The target is a bacterial carrier domain-containing protein: MNKKKFLNEIEEIIEVDAETLSGDELLEDLEDWDSLAVMGFIAMVDRQFSMTLDAEKIGQCKSVNDLCGLLGDKVSK

The starting antibody Fv, with heavy (H:) and light (L:) chains each numbered sequentially, is: VH: EVQLQESGAELVRPGTSVKMSCKAAGYTFTDKAIGWVKQRPGHGLEWIGDIDPKDGEINYNEKFKGKATLTADTSSSTAYMQLSSLTSEDSALYYCARQLSGYIDAFDYWGQGTLVTVSA VL: DIVMTQSPASLSASVGETVTITCRASENIIKYLTWYQQKQGKSPQLLVYNAKNLEEGVPSRFSGSGSGTQFSLKINSLQPEDFGSYYCQHDVDDPLTFGTGTKLEIK

Modelled complex:
């Protein structure tokens, strides 16, 4: 999946306008990145990549780019 | 009214290069990427690559790396594609097309196509 | 590369009929599928993007559906101007690839 599309999936989860995220944003600065958003992210990744992420690994991420990094080469640059 | 006007047909010899143009009108040229698509009769459509005029970012289909070179001139609102080392396999109709958005690579407006004929 | 396979390759239909064209992706492309119409001697025209979203100006008799690897374009009540070729395209990842095409002919 192209990174811009993956960022758009995250934008939909946190309900911000498309093309808002660049990846450099800190998760702590995103008001809508809460536990409900984390569950939505886990569900999205499972649905689209057939991967099971756990909330602890997601909680260790600091930036949106760190979220992309959890997917490895399944998110292209 | 959005329009993409491509340059005229080219009849060229093998081993040479050709450069075609795609002049954009009716929108802010730097707001949308321009893609290039090859069509041969009976071979369908092949994506060549795209260029974002805002920052000059280019994406190529691996099949066309070394064959195609994409450029853009923001002062003239024109995108260009150069094809090098032409062979008969490069004889085709070449479209430029505008990307719908920064995250959807659908093409909402297409040029009329530039016919390239490579003949010995 | 993701291979996009359309069926049928060609189709004959009469004005007023309803037809369905299908597109199969070799990998999961989620919702990132586009449909184009190309009339003979003309440039492609965007019909549907993101599987289901009708481009502005496209008649409501066109509709897209599907997700994952199976997608369809339905044309209700065919009009004379609907005859031509139809192509699907994915944009989930590079390279973008197009379907094999479906030629819709009047009979």
């Amino acid at each position: 999946m192209n990174k811009k599309k993956f960022l758009n999936e995250i934008e939909e989860i946190i309900e911000v306008d498309a093309e808002t995220l660049s990846g450099d944003e800190l998760l702590e600065d995103l008001e809508d990145w809460d536990s409900l958003a984390v569950m939505g992210f886990i569900a999205m990744v499972d649905r689209q990549f057939s991967m099971t992420l756990d909330a602890e690994k997601i909680g260790q991420c600091k930036s949106v780019n760190d979220l992309c990094g959890l997917l490895g080469d399944k998110v292209s640059k | 009214e959005v329009q993409l006007q491509e340059s005229g047909a080219e009849l060229v010899r093998p081993g040479t290069s050709v450069k075609m143009s795609c002049k954009a009108a009716g929108y802010t040229f730097t707001d949308k990427a321009i893609g290039w698509v090859k069509q041969r009769p009976g071979h369908g459509l092949e994506w060549i690559g795209d260029i974002d005029p805002k920052d000059g970012e280019i994406n190529y289909n691996e099949k066309f790396k070394g064959k195609a070179t994409l450029t853009a001139d923001t002062s003239s609102s024109t995108a260009y594609m150069q094809l090098s080392s032409l062979t008969s396999e490069d004889s085709a109709l070449y479209y430029c097309a505008r990307q719908l958005s920064g995250y959807i690579d659908a093409f909402d407006y297409w040029g009329q196509g530039t016919l390239v004929t490579v003949s010995a | 590369d993701i291979v996009m396979t359309q069926s049928p390759a060609s189709l004959s239909a009469s004005v007023g009929e309803t037809v369905t064209i299908t597109c199969r992706a070799s990998e999961n492309i989620i919702k990132y599928l586009t449909w184009y119409q190309q009339k003979q001697g003309k440039s492609p025209q965007l019909l549907v993007y993101n599987a289901k979203n009708l481009e502005e100006g496209v008649p409501s008799r066109f509709s897209g559906s599907g997700s994952g690897t199976q997608f369809s374009l339905k044309i209700n009540s065919l009009q004379p101007e609907d005859f031509g070729s139809y192509y699907c395209q994915h944009d989930v990842d590079d390279p973008l690839t197009f379907g094999t095409g479906t030629k819709l002919e009047i009979k």

Every structure and effect described here is a computed prediction, and none has been measured in the laboratory.

## Mutant 1: L:Y32T

Built from the starting design, the L:Y32T mutant is predicted to be the weaker binder. The tyrosine, in CDR-L1, lies against target K5 and hydrogen-bonds to target E9. Threonine is probably too short to do either, and the mutant has no reliable binding pose. The starting design remains the current lead.

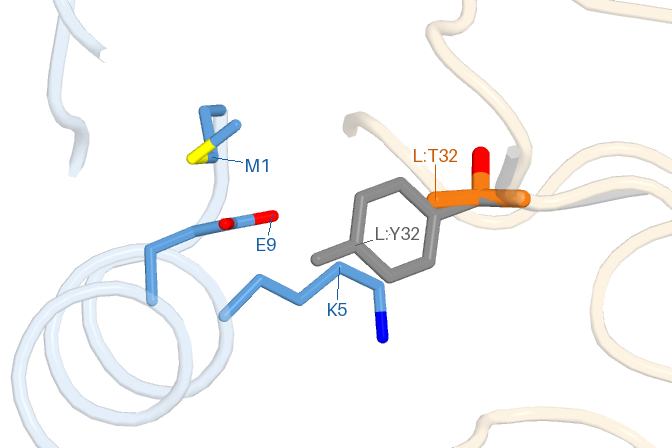
L:Y32T laid onto the earlier pose near target M1, K5 and E9, with the old side chain gray, the new one orange and target residues blue. Only one of the repeated predictions is pictured each time, with dashes for its possible hydrogen bonds; some don't hold up in repeat predictions, and the text doesn't count them.

## Mutant 2: H:G102K

The H:G102K swap compromises predicted affinity. This CDR-H3 glycine only grazes target K4 and E19, yet with lysine no convincing complex emerges. The loop may need the small size or backbone freedom of glycine, which stays.

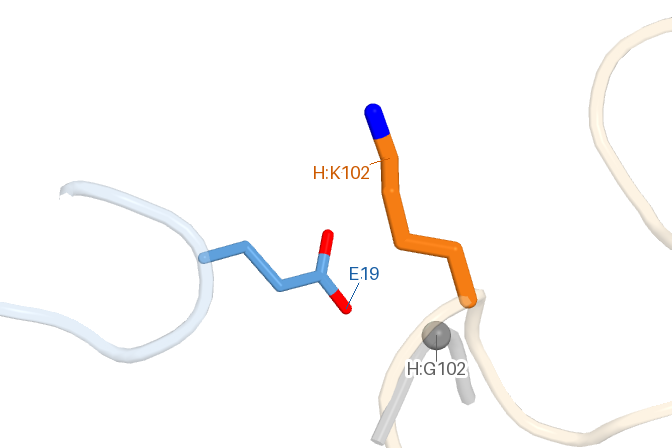
H:G102K beside target E19.

## Mutant 3: H:Y103M

With H:Y103M, the modelled binder underperforms the current lead. The CDR-H3 tyrosine rests against target K4, N8, A18 and E19, while its backbone hydrogen-bonds to target K5. Methionine leaves the pose uncertain and is dropped; its nonpolar end plausibly makes a poor partner for this largely polar patch.

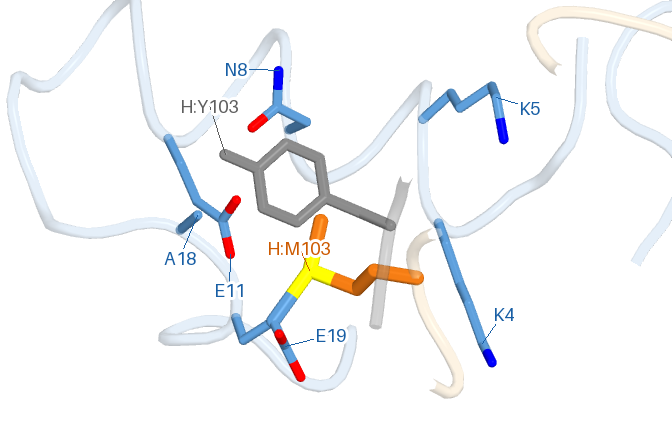
H:Y103M among target K4, K5, N8, E11, A18 and E19.

## Mutant 4: L:D93Y

One would expect L:D93Y to bind about as tightly as the current lead. The CDR-L3 aspartate sits against target M1 and hydrogen-bonds to its backbone and to target S76. Tyrosine merely brushes target M1 and N2. The lost bonds seem to be worth little, perhaps because water can replace them. The swap is not adopted.

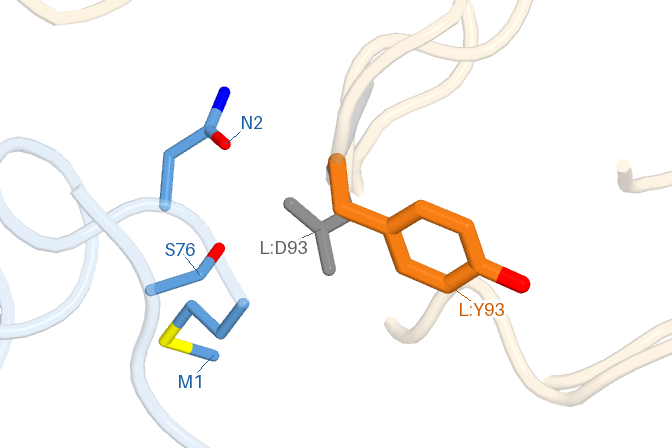
L:D93Y near target M1, N2 and S76.

## Mutant 5: L:D94N

In silico, L:D94N should not appreciably alter affinity. Both aspartate and asparagine make only glancing contact with target N2, which suggests that the charge at this CDR-L3 position matters little. The current lead is unchanged.

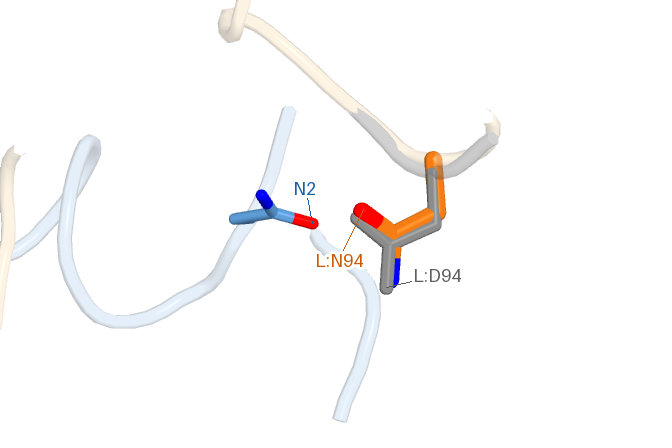
L:D94N beside target N2.

## Mutant 6: H:G102E

The H:G102E swap decreases the binder's computed affinity. Glutamate replaces the glycine that skims target K4 and E19, and the mutant cannot be placed with confidence. Since both charges are unfavorable here, size or loop shape is a likelier cause than electrostatics. Glycine is retained.

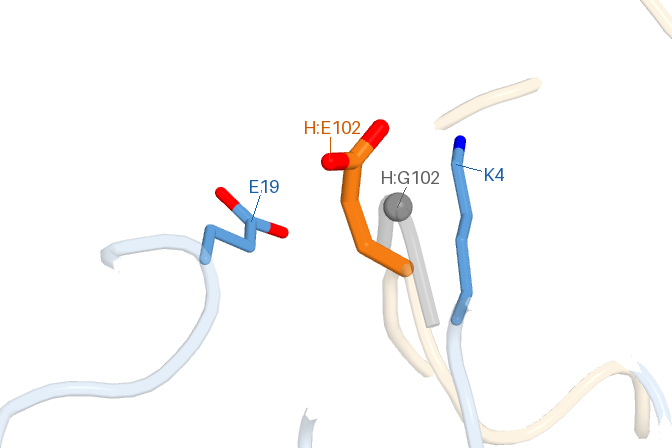
H:G102E near target K4 and E19.

## Mutant 7: L:I30G

Made from the current lead, the L:I30G mutant is the stronger binder in the prediction. The CDR-L1 isoleucine leans on target Q48, which glycine hardly reaches. However, L:N28 gains a hydrogen bond to the backbone of target R47, and L:V92 now packs against target M1. Removing the branched side chain may let the neighboring residues settle closer. This mutant becomes the current lead.

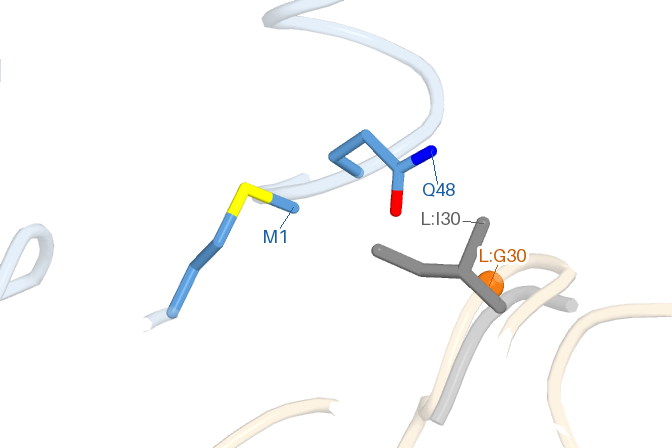
L:I30G with target M1 and Q48.

## Mutant 8: L:D91F

The L:D91F swap severely compromises modelled affinity. This CDR-L3 aspartate holds target K5 through a salt bridge, packing and a backbone hydrogen bond. Phenylalanine yields no dependable pose, presumably because it puts a bulky, uncharged ring where the lysine's positive charge meets a carboxylate. The swap is discarded.

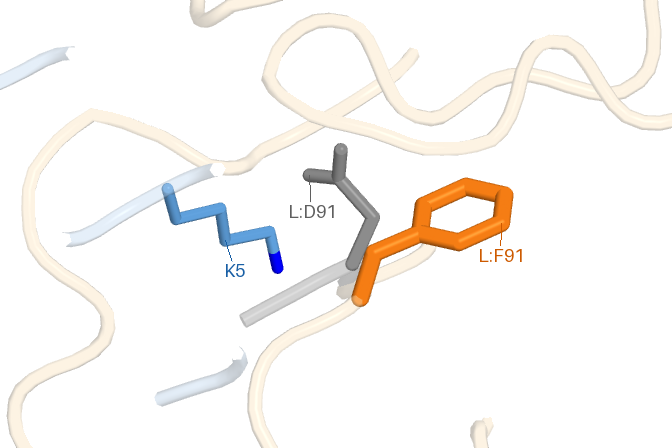
L:D91F beside target K5.

## Mutant 9: L:D91Y

With L:D91Y, predicted binding falls far below that of the current lead. The aspartate paired with target K5 is again removed, and again no clear binding mode is found. A hydroxyl on the ring apparently cannot stand in for a compact negative charge, so aspartate stays.

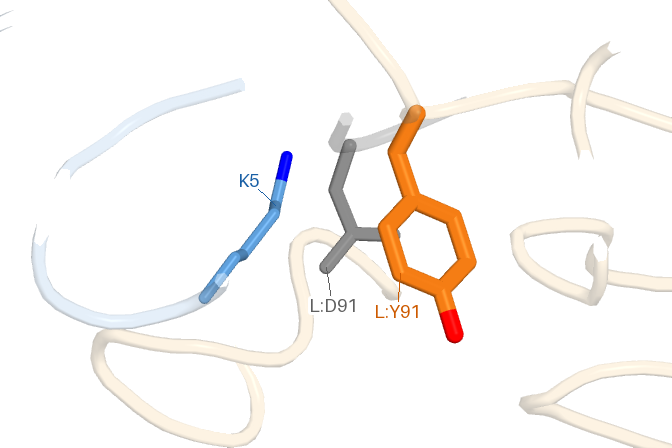
L:D91Y beside target K5.

## Mutant 10: H:D105L

The H:D105L mutant is expected to bind about as tightly as the current lead. In that design, the CDR-H3 aspartate forms salt bridges with target K4 and K5, whereas leucine only brushes target N2. L:D91 also loses its packing and backbone hydrogen bond with target K5, and L:V92 its packing against target M1. The contacts do not explain why these losses cost so little. The swap is not carried forward.

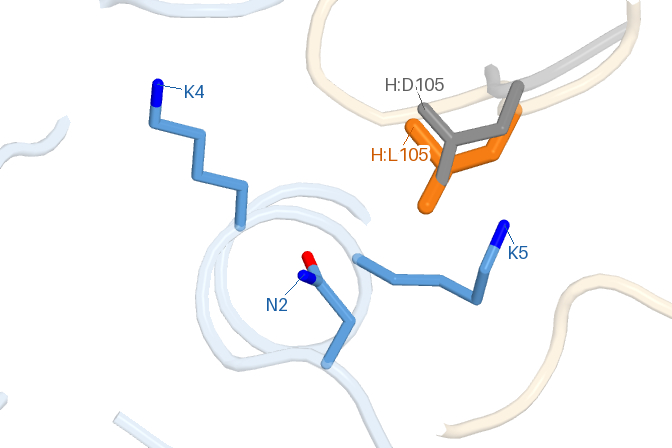
H:D105L near target N2, K4 and K5.

## Mutant 11: L:Y32L

In silico, L:Y32L should lower affinity sharply. In the current lead, the tyrosine lies against target M1 and K5 and hydrogen-bonds to target E9. Leucine has neither the flat ring nor the hydroxyl, and gives no trustworthy pose. Hydrophobic bulk alone seems insufficient, and tyrosine is kept.

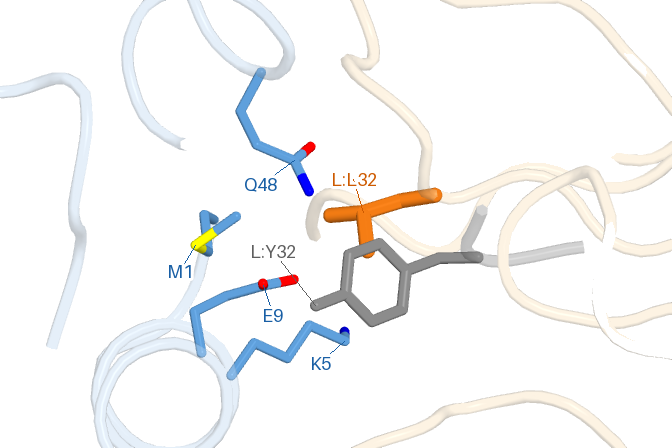
L:Y32L among target M1, K5, E9 and Q48.

## Mutant 12: L:Y32K

The L:Y32K swap greatly decreases predicted affinity. Lysine could in principle pair with target E9, but it gives up the ring that covers target M1 and K5 and brings a like charge close to the latter. Its pose is unresolved and it is rejected. Together, the swaps here suggest that the site favors a ring and a hydrogen-bond donor in the same side chain.

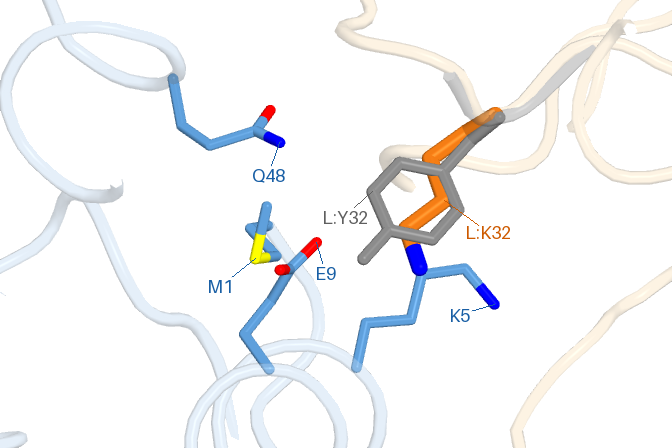
L:Y32K laid onto the earlier pose, with target M1, K5, E9 and Q48.

## Mutant 13: H:I104S

Derived from the current lead, the H:I104S mutant is computed to be the weaker binder. Direct contact is marginal either way: isoleucine grazes target K5, and serine target K4. Nearby in CDR-H3, H:G102 gains a backbone hydrogen bond to target E19, while H:Y103 loses its own to target K5. Isoleucine, which stays, may therefore serve mainly to position the loop.

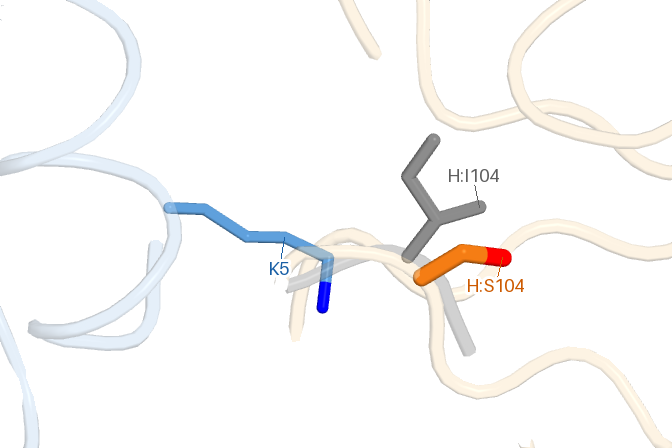
H:I104S beside target K5.

## Mutant 14: H:D105S

The H:D105S swap leaves predicted affinity about where it is. Serine makes no lasting target contact, so the salt bridges from this position to target K4 and K5 disappear, as do the packing and backbone hydrogen bond of L:D91 with target K5. In possible compensation, H:E57 gains a salt bridge with target K4, and H:N59 a hydrogen bond to target K77. As with leucine, the aspartate appears dispensable, though the current lead keeps it.

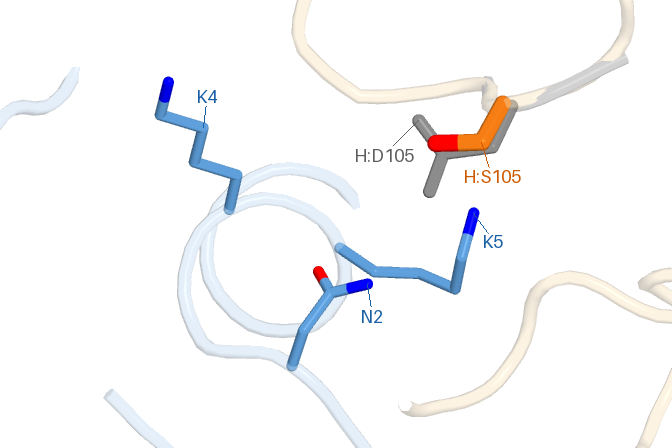
H:D105S near target N2, K4 and K5.

## Mutant 15: H:Y103F

With H:Y103F, the modelled binder underperforms the current lead by a wide margin. The tyrosine packs against target N8, A18 and E19, with a backbone hydrogen bond to target K5. Phenylalanine lacks only the hydroxyl, yet no credible pose remains and the swap is dropped. As with methionine, a polar tip seems to matter, although no specific bond to the hydroxyl accounts for so large a loss.

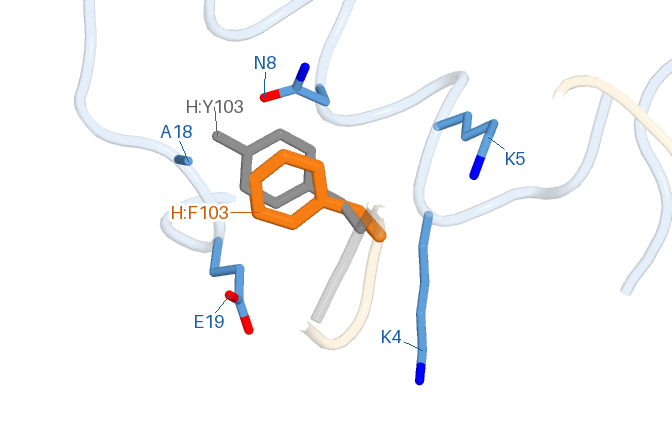
H:Y103F among target K4, K5, N8, A18 and E19.

## Mutant 16: H:G102Y

One would expect H:G102Y to bind more weakly than the current lead. Where glycine lightly touches target K4 and E19, tyrosine gives no well-defined complex. Positive, negative and aromatic side chains all fare worse here, consistent with a tight space or a backbone turn that suits glycine. The current lead stands.

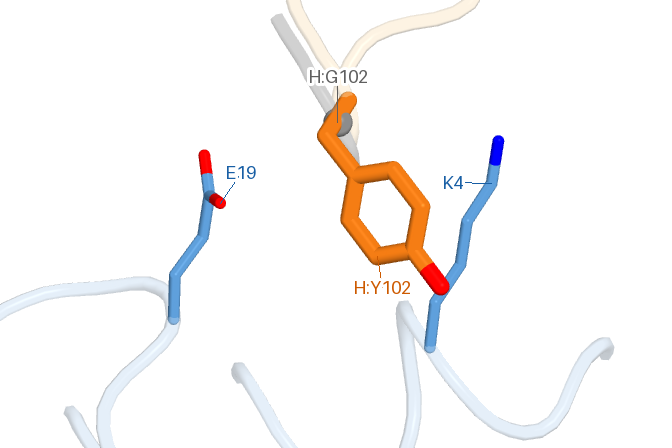
H:G102Y near target K4 and E19.

## Mutant 17: L:V92I

In silico, L:V92I should raise affinity. At this CDR-L3 position, both residues pack against target M1 and form a backbone-to-backbone hydrogen bond with target N2. The unchanged contacts do not explain the gain, but the extra carbon may fit the methionine more snugly while preserving the β-branched shape. The swap joins L:I30G in the current lead.

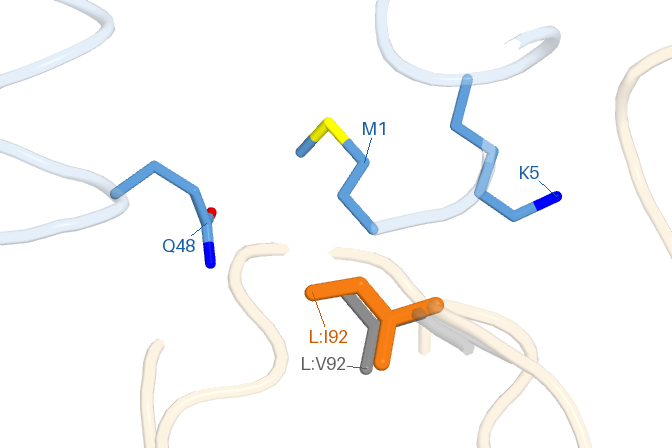
L:V92I with target M1, K5 and Q48.

## Mutant 18: H:Y103R

The H:Y103R swap increases the binder's predicted affinity. Arginine keeps the backbone hydrogen bond to target K5 and the packing against target N8 and E19, and trades target A18 for K4 and L7. It also adds a salt bridge with target E11 and a hydrogen bond to the backbone of target L21. Elsewhere, L:Y32 gains a hydrogen bond to target N8, while H:D105 loses its salt bridge with target K5.

Arginine's long stem probably supplies the packing, while its guanidinium group reaches polar partners that methionine and phenylalanine cannot satisfy. The swap is kept.

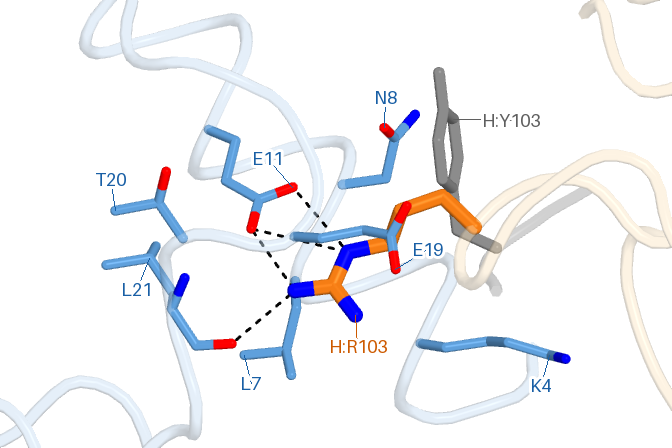
H:Y103R among target K4, L7, N8, E11, E19, T20 and L21.

## The final design

The best design combines L:I30G, L:V92I and H:Y103R: VH: EVQLQESGAELVRPGTSVKMSCKAAGYTFTDKAIGWVKQRPGHGLEWIGDIDPKDGEINYNEKFKGKATLTADTSSSTAYMQLSSLTSEDSALYYCARQLSGRIDAFDYWGQGTLVTVSA VL: DIVMTQSPASLSASVGETVTITCRASENIGKYLTWYQQKQGKSPQLLVYNAKNLEEGVPSRFSGSGSGTQFSLKINSLQPEDFGSYYCQHDIDDPLTFGTGTKLEIK

It is predicted to bind far better than the starting design, with moderate confidence in the modelled interface.

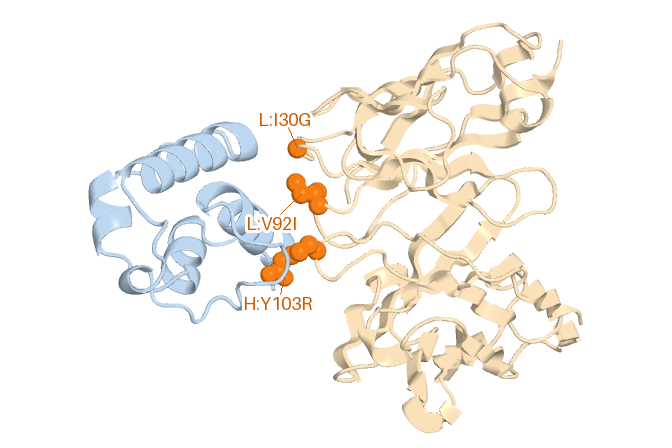
The whole final complex, with the target pale blue, the binder pale orange and side chains that differ from the start as orange spheres.

## What this target wants from a binder

The predictions favor a binder that complements the charged helix running from target K4 to E12. Three positions carry the interface. L:D91 supplies a compact acid for target K5. L:Y32 lays a ring against the same lysine and hydrogen-bonds to target N8 and E9. H:R103 offers a long side chain with a positive, hydrogen-bonding tip for target E11 and the backbone of target L21. A salt bridge from L:K31 to target E12 accompanies them, though no swap tests it.

Around this core, the predictions prefer isoleucine to valine at L:92, against target M1, and glycine to isoleucine at L:30, beside target Q48. They also favor keeping H:G102 and H:I104, probably for the shape of their loop. L:D93, L:D94 and H:D105 tolerate the swaps tried, so a modelled hydrogen bond or salt bridge is not necessarily an essential one.

The changes to avoid, by these predictions, are aromatic rings at L:91, loss of the tyrosine at L:32, nonpolar tips at H:103, large side chains at H:102 and serine at H:104.